Mutational analysis of a minibinder against a Mycobacteroides abscessus DUF4326 domain-containing protein

Target sequence: MSEPKRIQMTRKEPWRHLHPAAIIVARPTKWGNPCRIGSVIHCSSAGKSWTRRMTAEDAVSYFEIDLRNDLLPFRIADVQAELAGHDLACWCRLEDEHGNRVPCHADVLLEIANQSCAAPNPAVR

Starting binder sequence: GEDEEEETAFAFAEYYFQRILRLPRERARALFRYLYEYFRRRGHLGAFIWMYLEYLRARRRRQ

This is the structural model for those sequences.
């Protein structure tokens, strides 16, 4: 029995045939991350202003915070009900040119969808 | 580096305070508590509190 995993969508391989039960979590599906890597973030503090480019780590952090605080068009319960047990497909590379893992919001969805519930009242929303 | 981590913390704080302003009171309090703990765990609580105080000052100046 294999654990659900992240699948890279690529035209170079028949990923859909290899993973027929995978669910696409990239935009424009409802599961897509509204935060775009490389977009400009405008910051200000203590009379100082600067800009920052959104990194992959930033985008994933924003996604997790938004999901855990009901700021997305779907909830944790939806993730668990619809994505549990499924491989999740997105355009993001799995690894960079150095072999390091590339973070993706699909990682957050995998974790939340397949997390065991330990709460005394299992119907918590 | 450390300056980049601090800039990230300020950017996250500013982004979410703008969201807090548009939320109903109960949800805004929940998000505030989550962010407080989020920044505390990462050693950036100062950035979070500073942004909250700047928000309060800006709000007062407009009244």
């Amino acid at each position: 029995m294999s654990e659900p995993k992240r699948i890279q969508m690529t035209r170079k391989e028949p990923w859909r045939h290899l993973h027929p039960a995978a669910i696409i979590v990239a935009r424009p599906t409802k599961w897509g991350n509204p935060c775009r890597i490389g977009s400009v973030i405008h910051c200000s503090s203590a009379g100082k202003s600067w800009t920052r480019r959104m990194t992959a780590e930033d985008a994933v952090s924003y996604f997790e915070i938004d999901l855990r605080n009901d700021l997305l068009p779907f909830r944790i319960a939806d993730v668990q009900a619809e994505l549990a047990g499924h491989d999740l497909a997105c355009w993001c590379r799995l690894e960079d040119e150095h072999g390091n893992r590339v973070p993706c919001h699909a990682d957050v969805l995998l974790e939340i969808a397949n997390q065991s519930c330990a709460a005394p009242n299992p119907a918590v929303r | 580096g450390e300056d980049e981590e601090e800039e990230t913390a300020f950017a996250f704080a500013e982004y979410y305070f703008q969201r807090i302003l548009r939320l109903p009171r109960e949800r805004a309090r929940a998000l505030f508590r989550y962010l407080y703990e989020y920044f505390r765990r990462r050693g950036h609580l100062g950035a979070f509190i500073w942004m909250y105080l700047e928000y309060l000052r800006a709000r007062r100046r407009r009244q």

The site comprised a target helix bearing Tyr62, Ile65 and Asn69, the following loop with Leu71, and strands bearing Cys43, Ser44, Trp50 and Arg52. The first helix of the 63-residue binder spanned strands and helix, while its second lay against target Ile65 and Asn69. All structures and binding changes were predicted rather than measured. Each variant was compared with its parent sequence, the best design at that point.

When L23D and Y34N were applied, predicted binding weakened. Binder Leu23 had rested on target Leu71, and binder Tyr34 on target Ile65, Arg68 and Asn69. The variant could not be placed reliably, but short polar residues would probably cover these surfaces poorly.

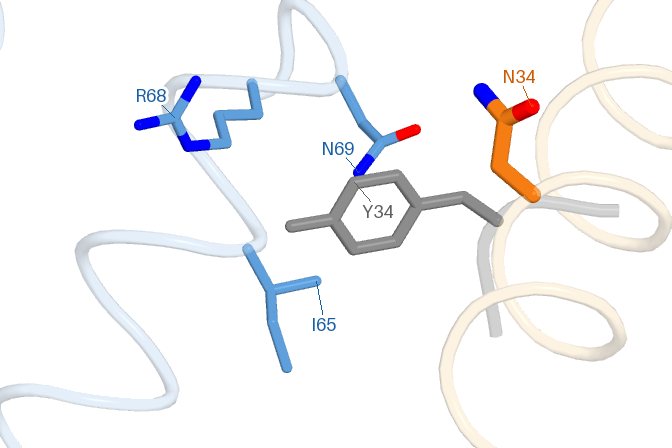
Y34N overlaid on the parent pose, with the old side chain gray, the new one orange, and target Ile65, Arg68 and Asn69 blue. These views use one predicted model apiece and draw its polar contacts as dashes; the text goes by what most predictions agree on, which may be fewer bonds.

When E7D, E14N, L31R and Y34W were introduced, modelled binding declined. The original residues had contacted target Trp50, Ser44, Asn69 and Ile65, respectively. The new arrangement was uncertain, and no single mutation could be blamed.

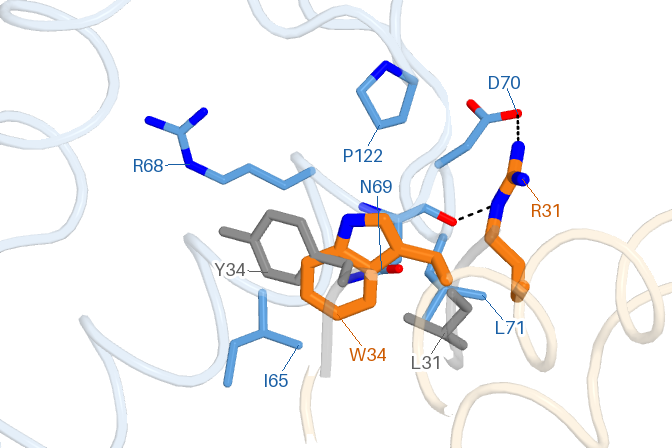
L31R and Y34W near target Ile65, Arg68, Asn69 and Leu71.

The F12M variant was predicted to bind far more tightly and became the parent sequence. Binder Phe12 had touched target Asp58, Ser61, Tyr62 and Ile65, whereas methionine kept to the more hydrophobic Tyr62 and Ile65. Binder Tyr38 gained a hydrogen bond to target Ser61, and binder Ala11 replaced Glu14 against target Cys43. A flexible chain may have fitted here better than a rigid ring.

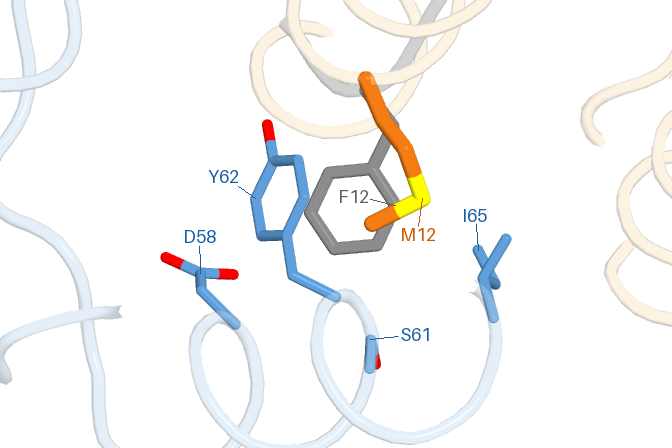
F12M beside target Asp58, Ser61, Tyr62 and Ile65.

Following E4R, E7A, Y16E and Y34M, the binder was expected to bind much more weakly. No dependable pose emerged. Binder Tyr16 had hydrogen-bonded to target Asp66 and the Tyr62 backbone, so glutamate there might have been repelled by Asp66, although the other mutations could also have contributed.

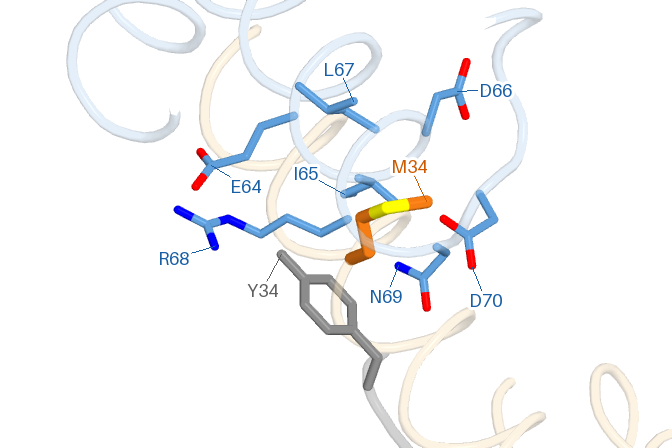
Y34M overlaid on the parent pose near target Ile65, Arg68 and Asn69.

Computed binding after F10Y and L31Y was far worse than that of the parent sequence. Binder Phe10 had lain against target Trp50, and binder Leu31 against target Asn69. A ring at position 31 may have been too bulky, but the complex was too uncertain to confirm this.

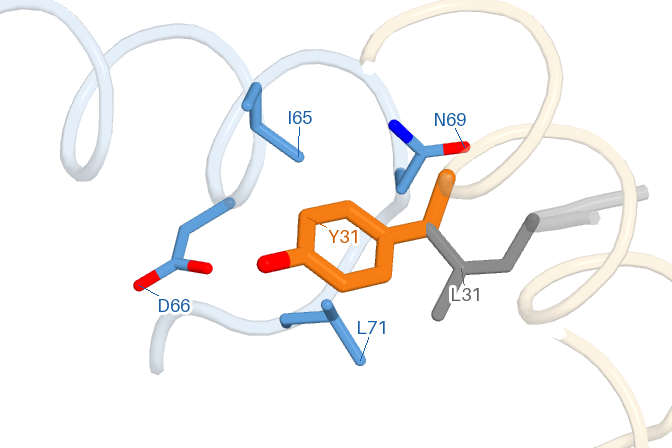
L31Y overlaid on the parent pose near target Asn69 and Leu71.

Our calculations indicated that E7D, E14D, L31E and L35R strongly disfavored complex formation. The new contacts were unresolved. Binder Leu35 had covered target Ile65, where burying a charge would probably be costly, and the shorter aspartates may have fallen short of target Trp50 and Ser44.

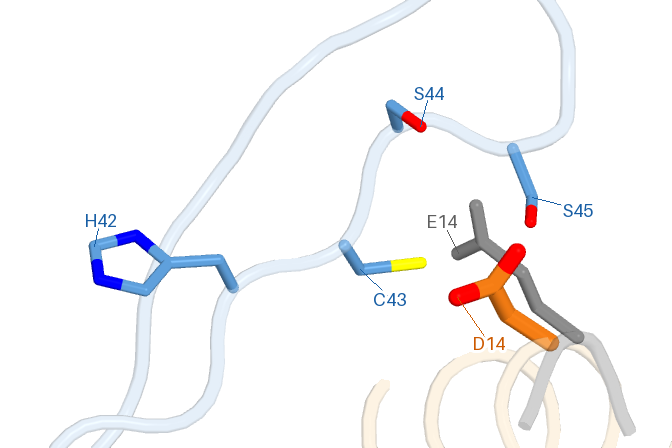
E14D overlaid on the parent pose beside target His42 to Ser45.

With E14D and L31V applied, predicted binding was essentially unchanged, and the parent sequence was kept. Binder Asp14 lost the hydrogen bonds to target Ser44 and only grazed the strand, while binder Val31 still met target Asn69. Those hydrogen bonds thus appeared dispensable.

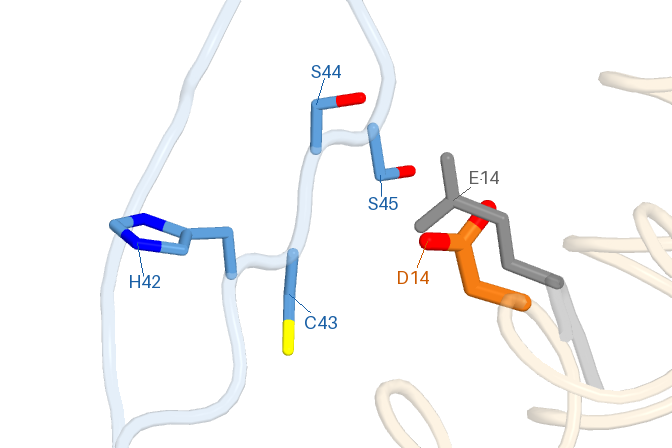
E14D beside target His42, Cys43 and Ser44.

When Y15I and Y34M were introduced, modelled binding declined sharply. Binder Tyr15 had leaned on target Tyr62, and binder Tyr34 on the same helix farther along. Losing both broad rings plausibly cost packing, though the variant's placement was unreliable.

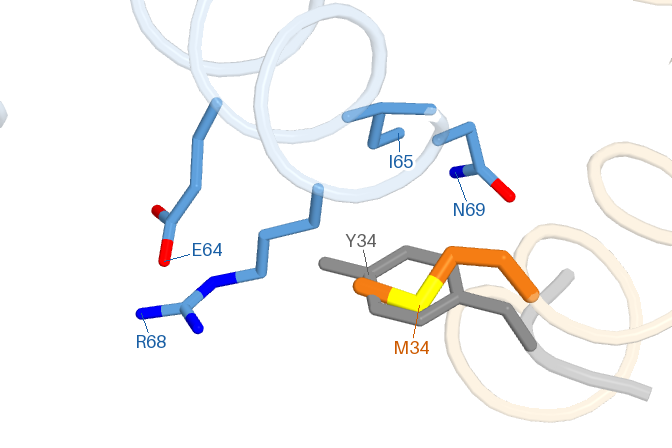
Y34M near target Glu64, Ile65, Arg68 and Asn69.

The variant with L31R and Y38L was predicted to bind far less tightly. Binder Tyr38 had covered target Ile65 and hydrogen-bonded to Ser61, a bond leucine cannot make, and arginine added a charge where binder Leu31 had met target Asn69. Without a trustworthy pose, either explanation remained tentative.

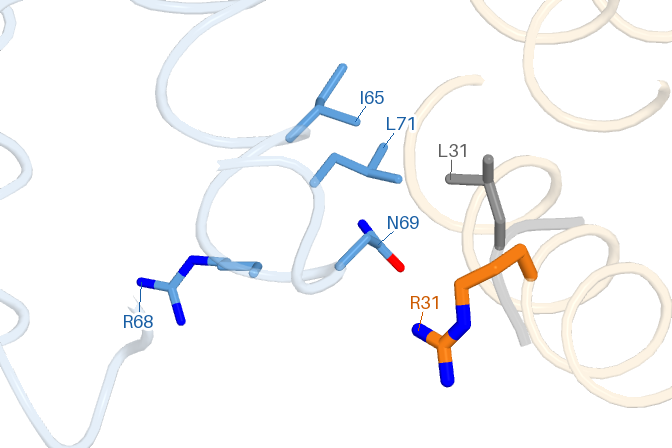
L31R overlaid on the parent pose near target Arg68, Asn69 and Leu71.

Following E7R and Y34H, the binder was expected to bind much more weakly. Binder His34 gained a hydrogen bond to target Asn69 but no longer reached Ile65. Binder Arg7 still touched target Trp50, although it reversed a charge in the vicinity of target Arg52. Either change may have outweighed a new salt bridge from binder Glu4 to that arginine.

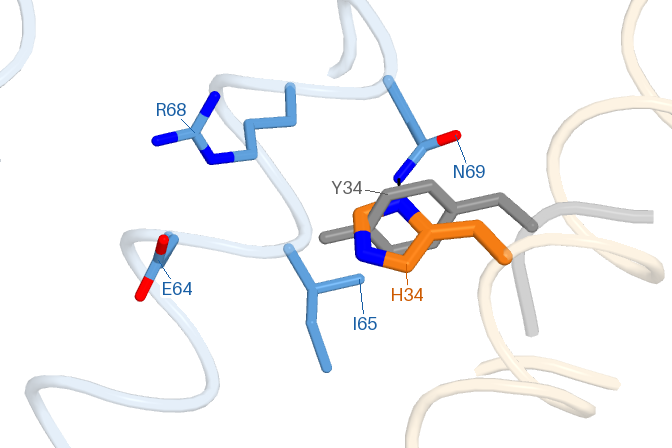
Y34H beside target Ile65, Arg68 and Asn69.

Computed binding after M12Q was on par with that of the parent sequence, which was retained. Binder Gln12 stayed against target Tyr62 and exchanged contact with Ile65 for a hydrogen bond to Ser61, apparently an even trade.

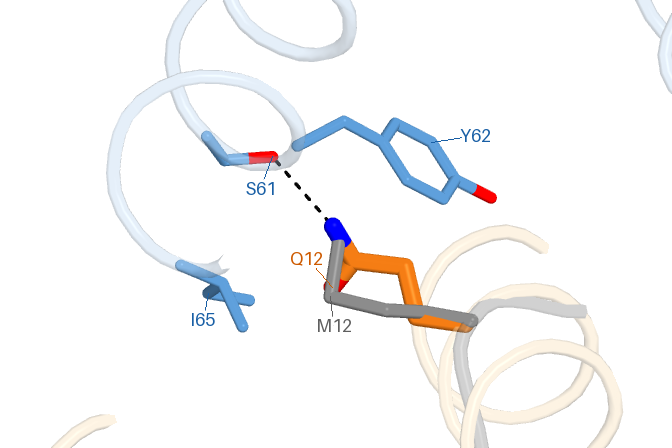
M12Q beside target Ser61, Tyr62 and Ile65.

Our calculations indicated that E4K, F10Y, E14D and Y34R strongly disfavored association. No reliable arrangement was found. Judging from the parent, binder Lys4 would approach target Arg52 and binder Arg34 would approach target Arg68, suggesting charge repulsion.

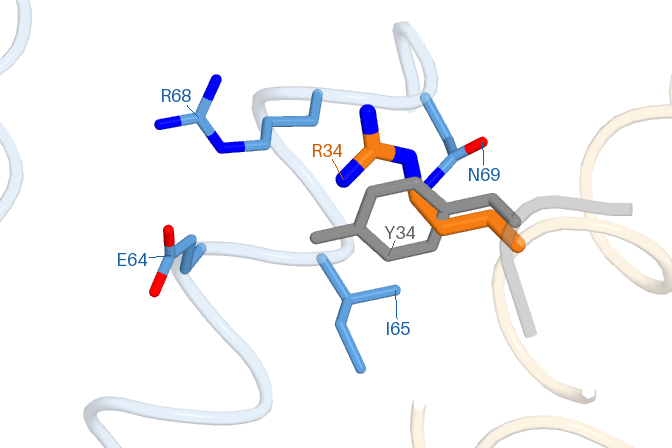
Y34R near target Glu64, Ile65, Arg68 and Asn69.

When E4I, F10E, E14W and R19G were applied, predicted binding weakened. Binder Glu10 only brushed target Trp50, on which phenylalanine had packed. Binder positions 4, 14 and 19 disengaged from target Arg52, Ser44 and Leu71, respectively, so the loss may have been cumulative.

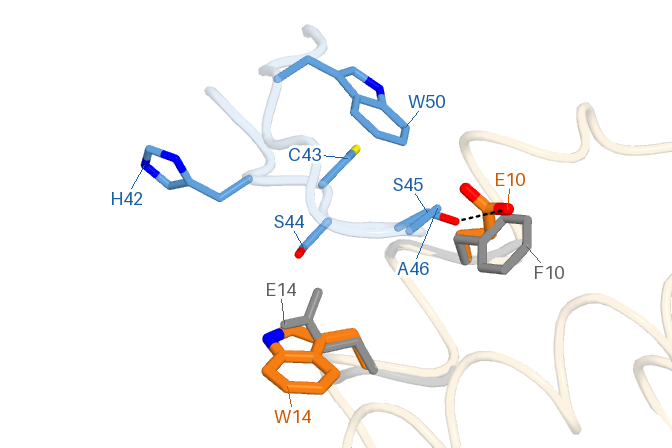
E14W and F10E near target Cys43, Ser44, Ser45 and Trp50.

When T8R and L23M were introduced, modelled binding improved, and both were carried forward. Binder Thr8 had hydrogen-bonded to target Arg52 and Asp58, whereas arginine formed salt bridges with target Glu57 and Asp58. These may have offset its proximity to the like-charged Arg52 and the loss of the bond from binder Tyr38 to target Ser61. Binder Met23 preserved the contact with target Leu71, and the two contributions were not separated.

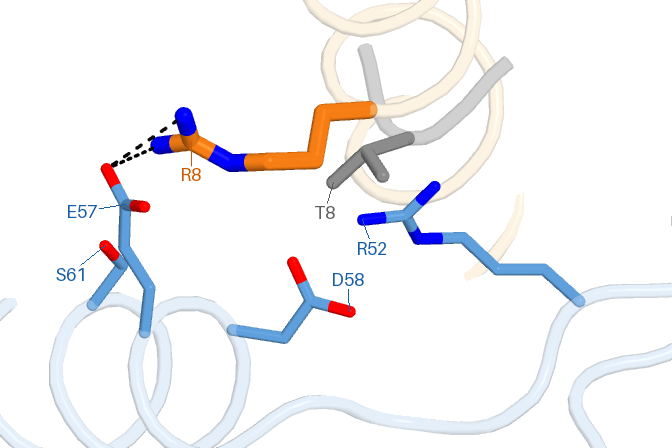
T8R among target Arg52, Glu57 and Asp58.

The variant with Y16K and Y38R was predicted to bind less tightly than the new parent sequence. Binder Lys16 lost the tyrosine's packing on target Ile65 and its hydrogen bonds to Tyr62 and Asp66. Binder Arg38 gained a salt bridge to target Glu64 and a hydrogen bond to Ser61, but the binder shifted, and its Glu7 left target Trp50 and Arg52. The gains apparently did not repay these losses.

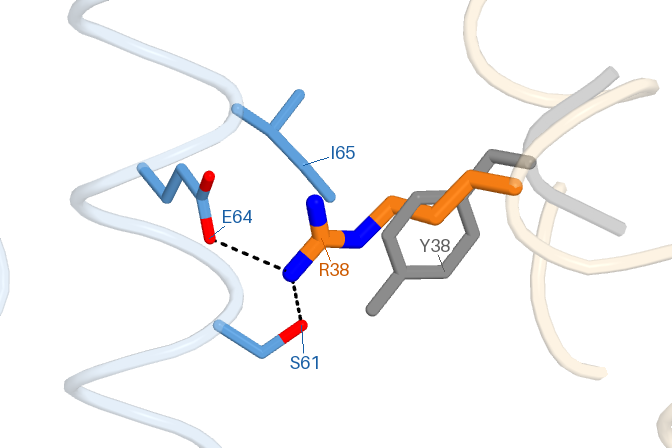
Y38R beside target Ser61, Glu64 and Ile65.

Following R8A, F10Y, E14S and I49T, the binder was expected to bind more strongly, and all were retained. Binder Ala8 gave up the salt bridges but removed the like charge beside target Arg52. Binder Tyr10 remained on target Ser45 and Trp50, and binder Ser14 still engaged target Cys43 and the Ser44 backbone. Binder position 49 made no stable contact before or after. New hydrogen bonds, from binder Glu7 to target Trp50 and from the binder Met12 backbone to target Tyr62, suggested better seating of the first helix, though no one mutation could be credited.

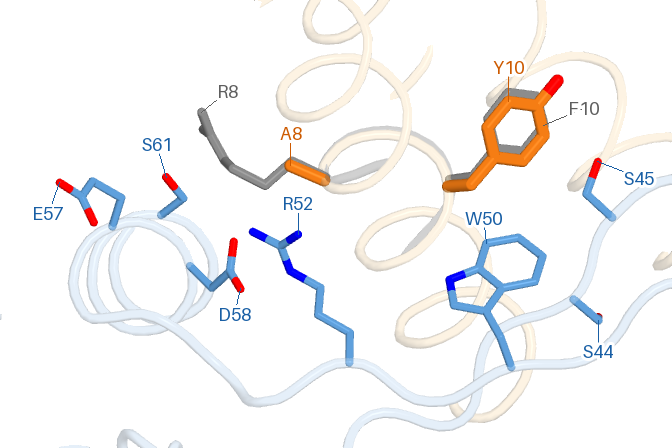
R8A and F10Y near target Ser45, Trp50, Arg52 and Asp58.

This variant was the best overall, with far better predicted binding than the starting design, from which it differed by T8A, F10Y, F12M, E14S, L23M and I49T.

Final binder sequence: GEDEEEEAAYAMASYYFQRILRMPRERARALFRYLYEYFRRRGHLGAFTWMYLEYLRARRRRQ

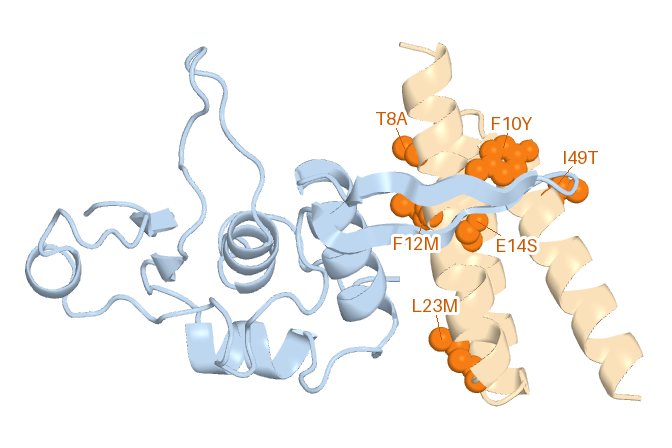
The final complex, with the target pale blue, the binder pale orange and side chains that differ from the start as orange spheres.

The predictions favored a binder that covered target Tyr62, Ile65 and Asn69 with uncharged side chains. The clearest preference was at binder position 12, where flexible methionine surpassed phenylalanine and glutamine served about as well as methionine. Combined mutations supported, less directly, tyrosines at binder positions 15, 16, 34 and 38, leucine or valine at 31, leucine at 35, and a hydrophobic residue at 23 against target Leu71. Along the strands, the favored design placed an aromatic residue at position 10 on target Trp50 and glutamates at 4 and 7 beside target Arg52, while small residues sufficed at 8 and 14. The predictions argued against replacing the tyrosines facing the target helix or introducing charges at binder positions 23, 31 or 35, and added polar contacts did not by themselves ensure better predicted binding.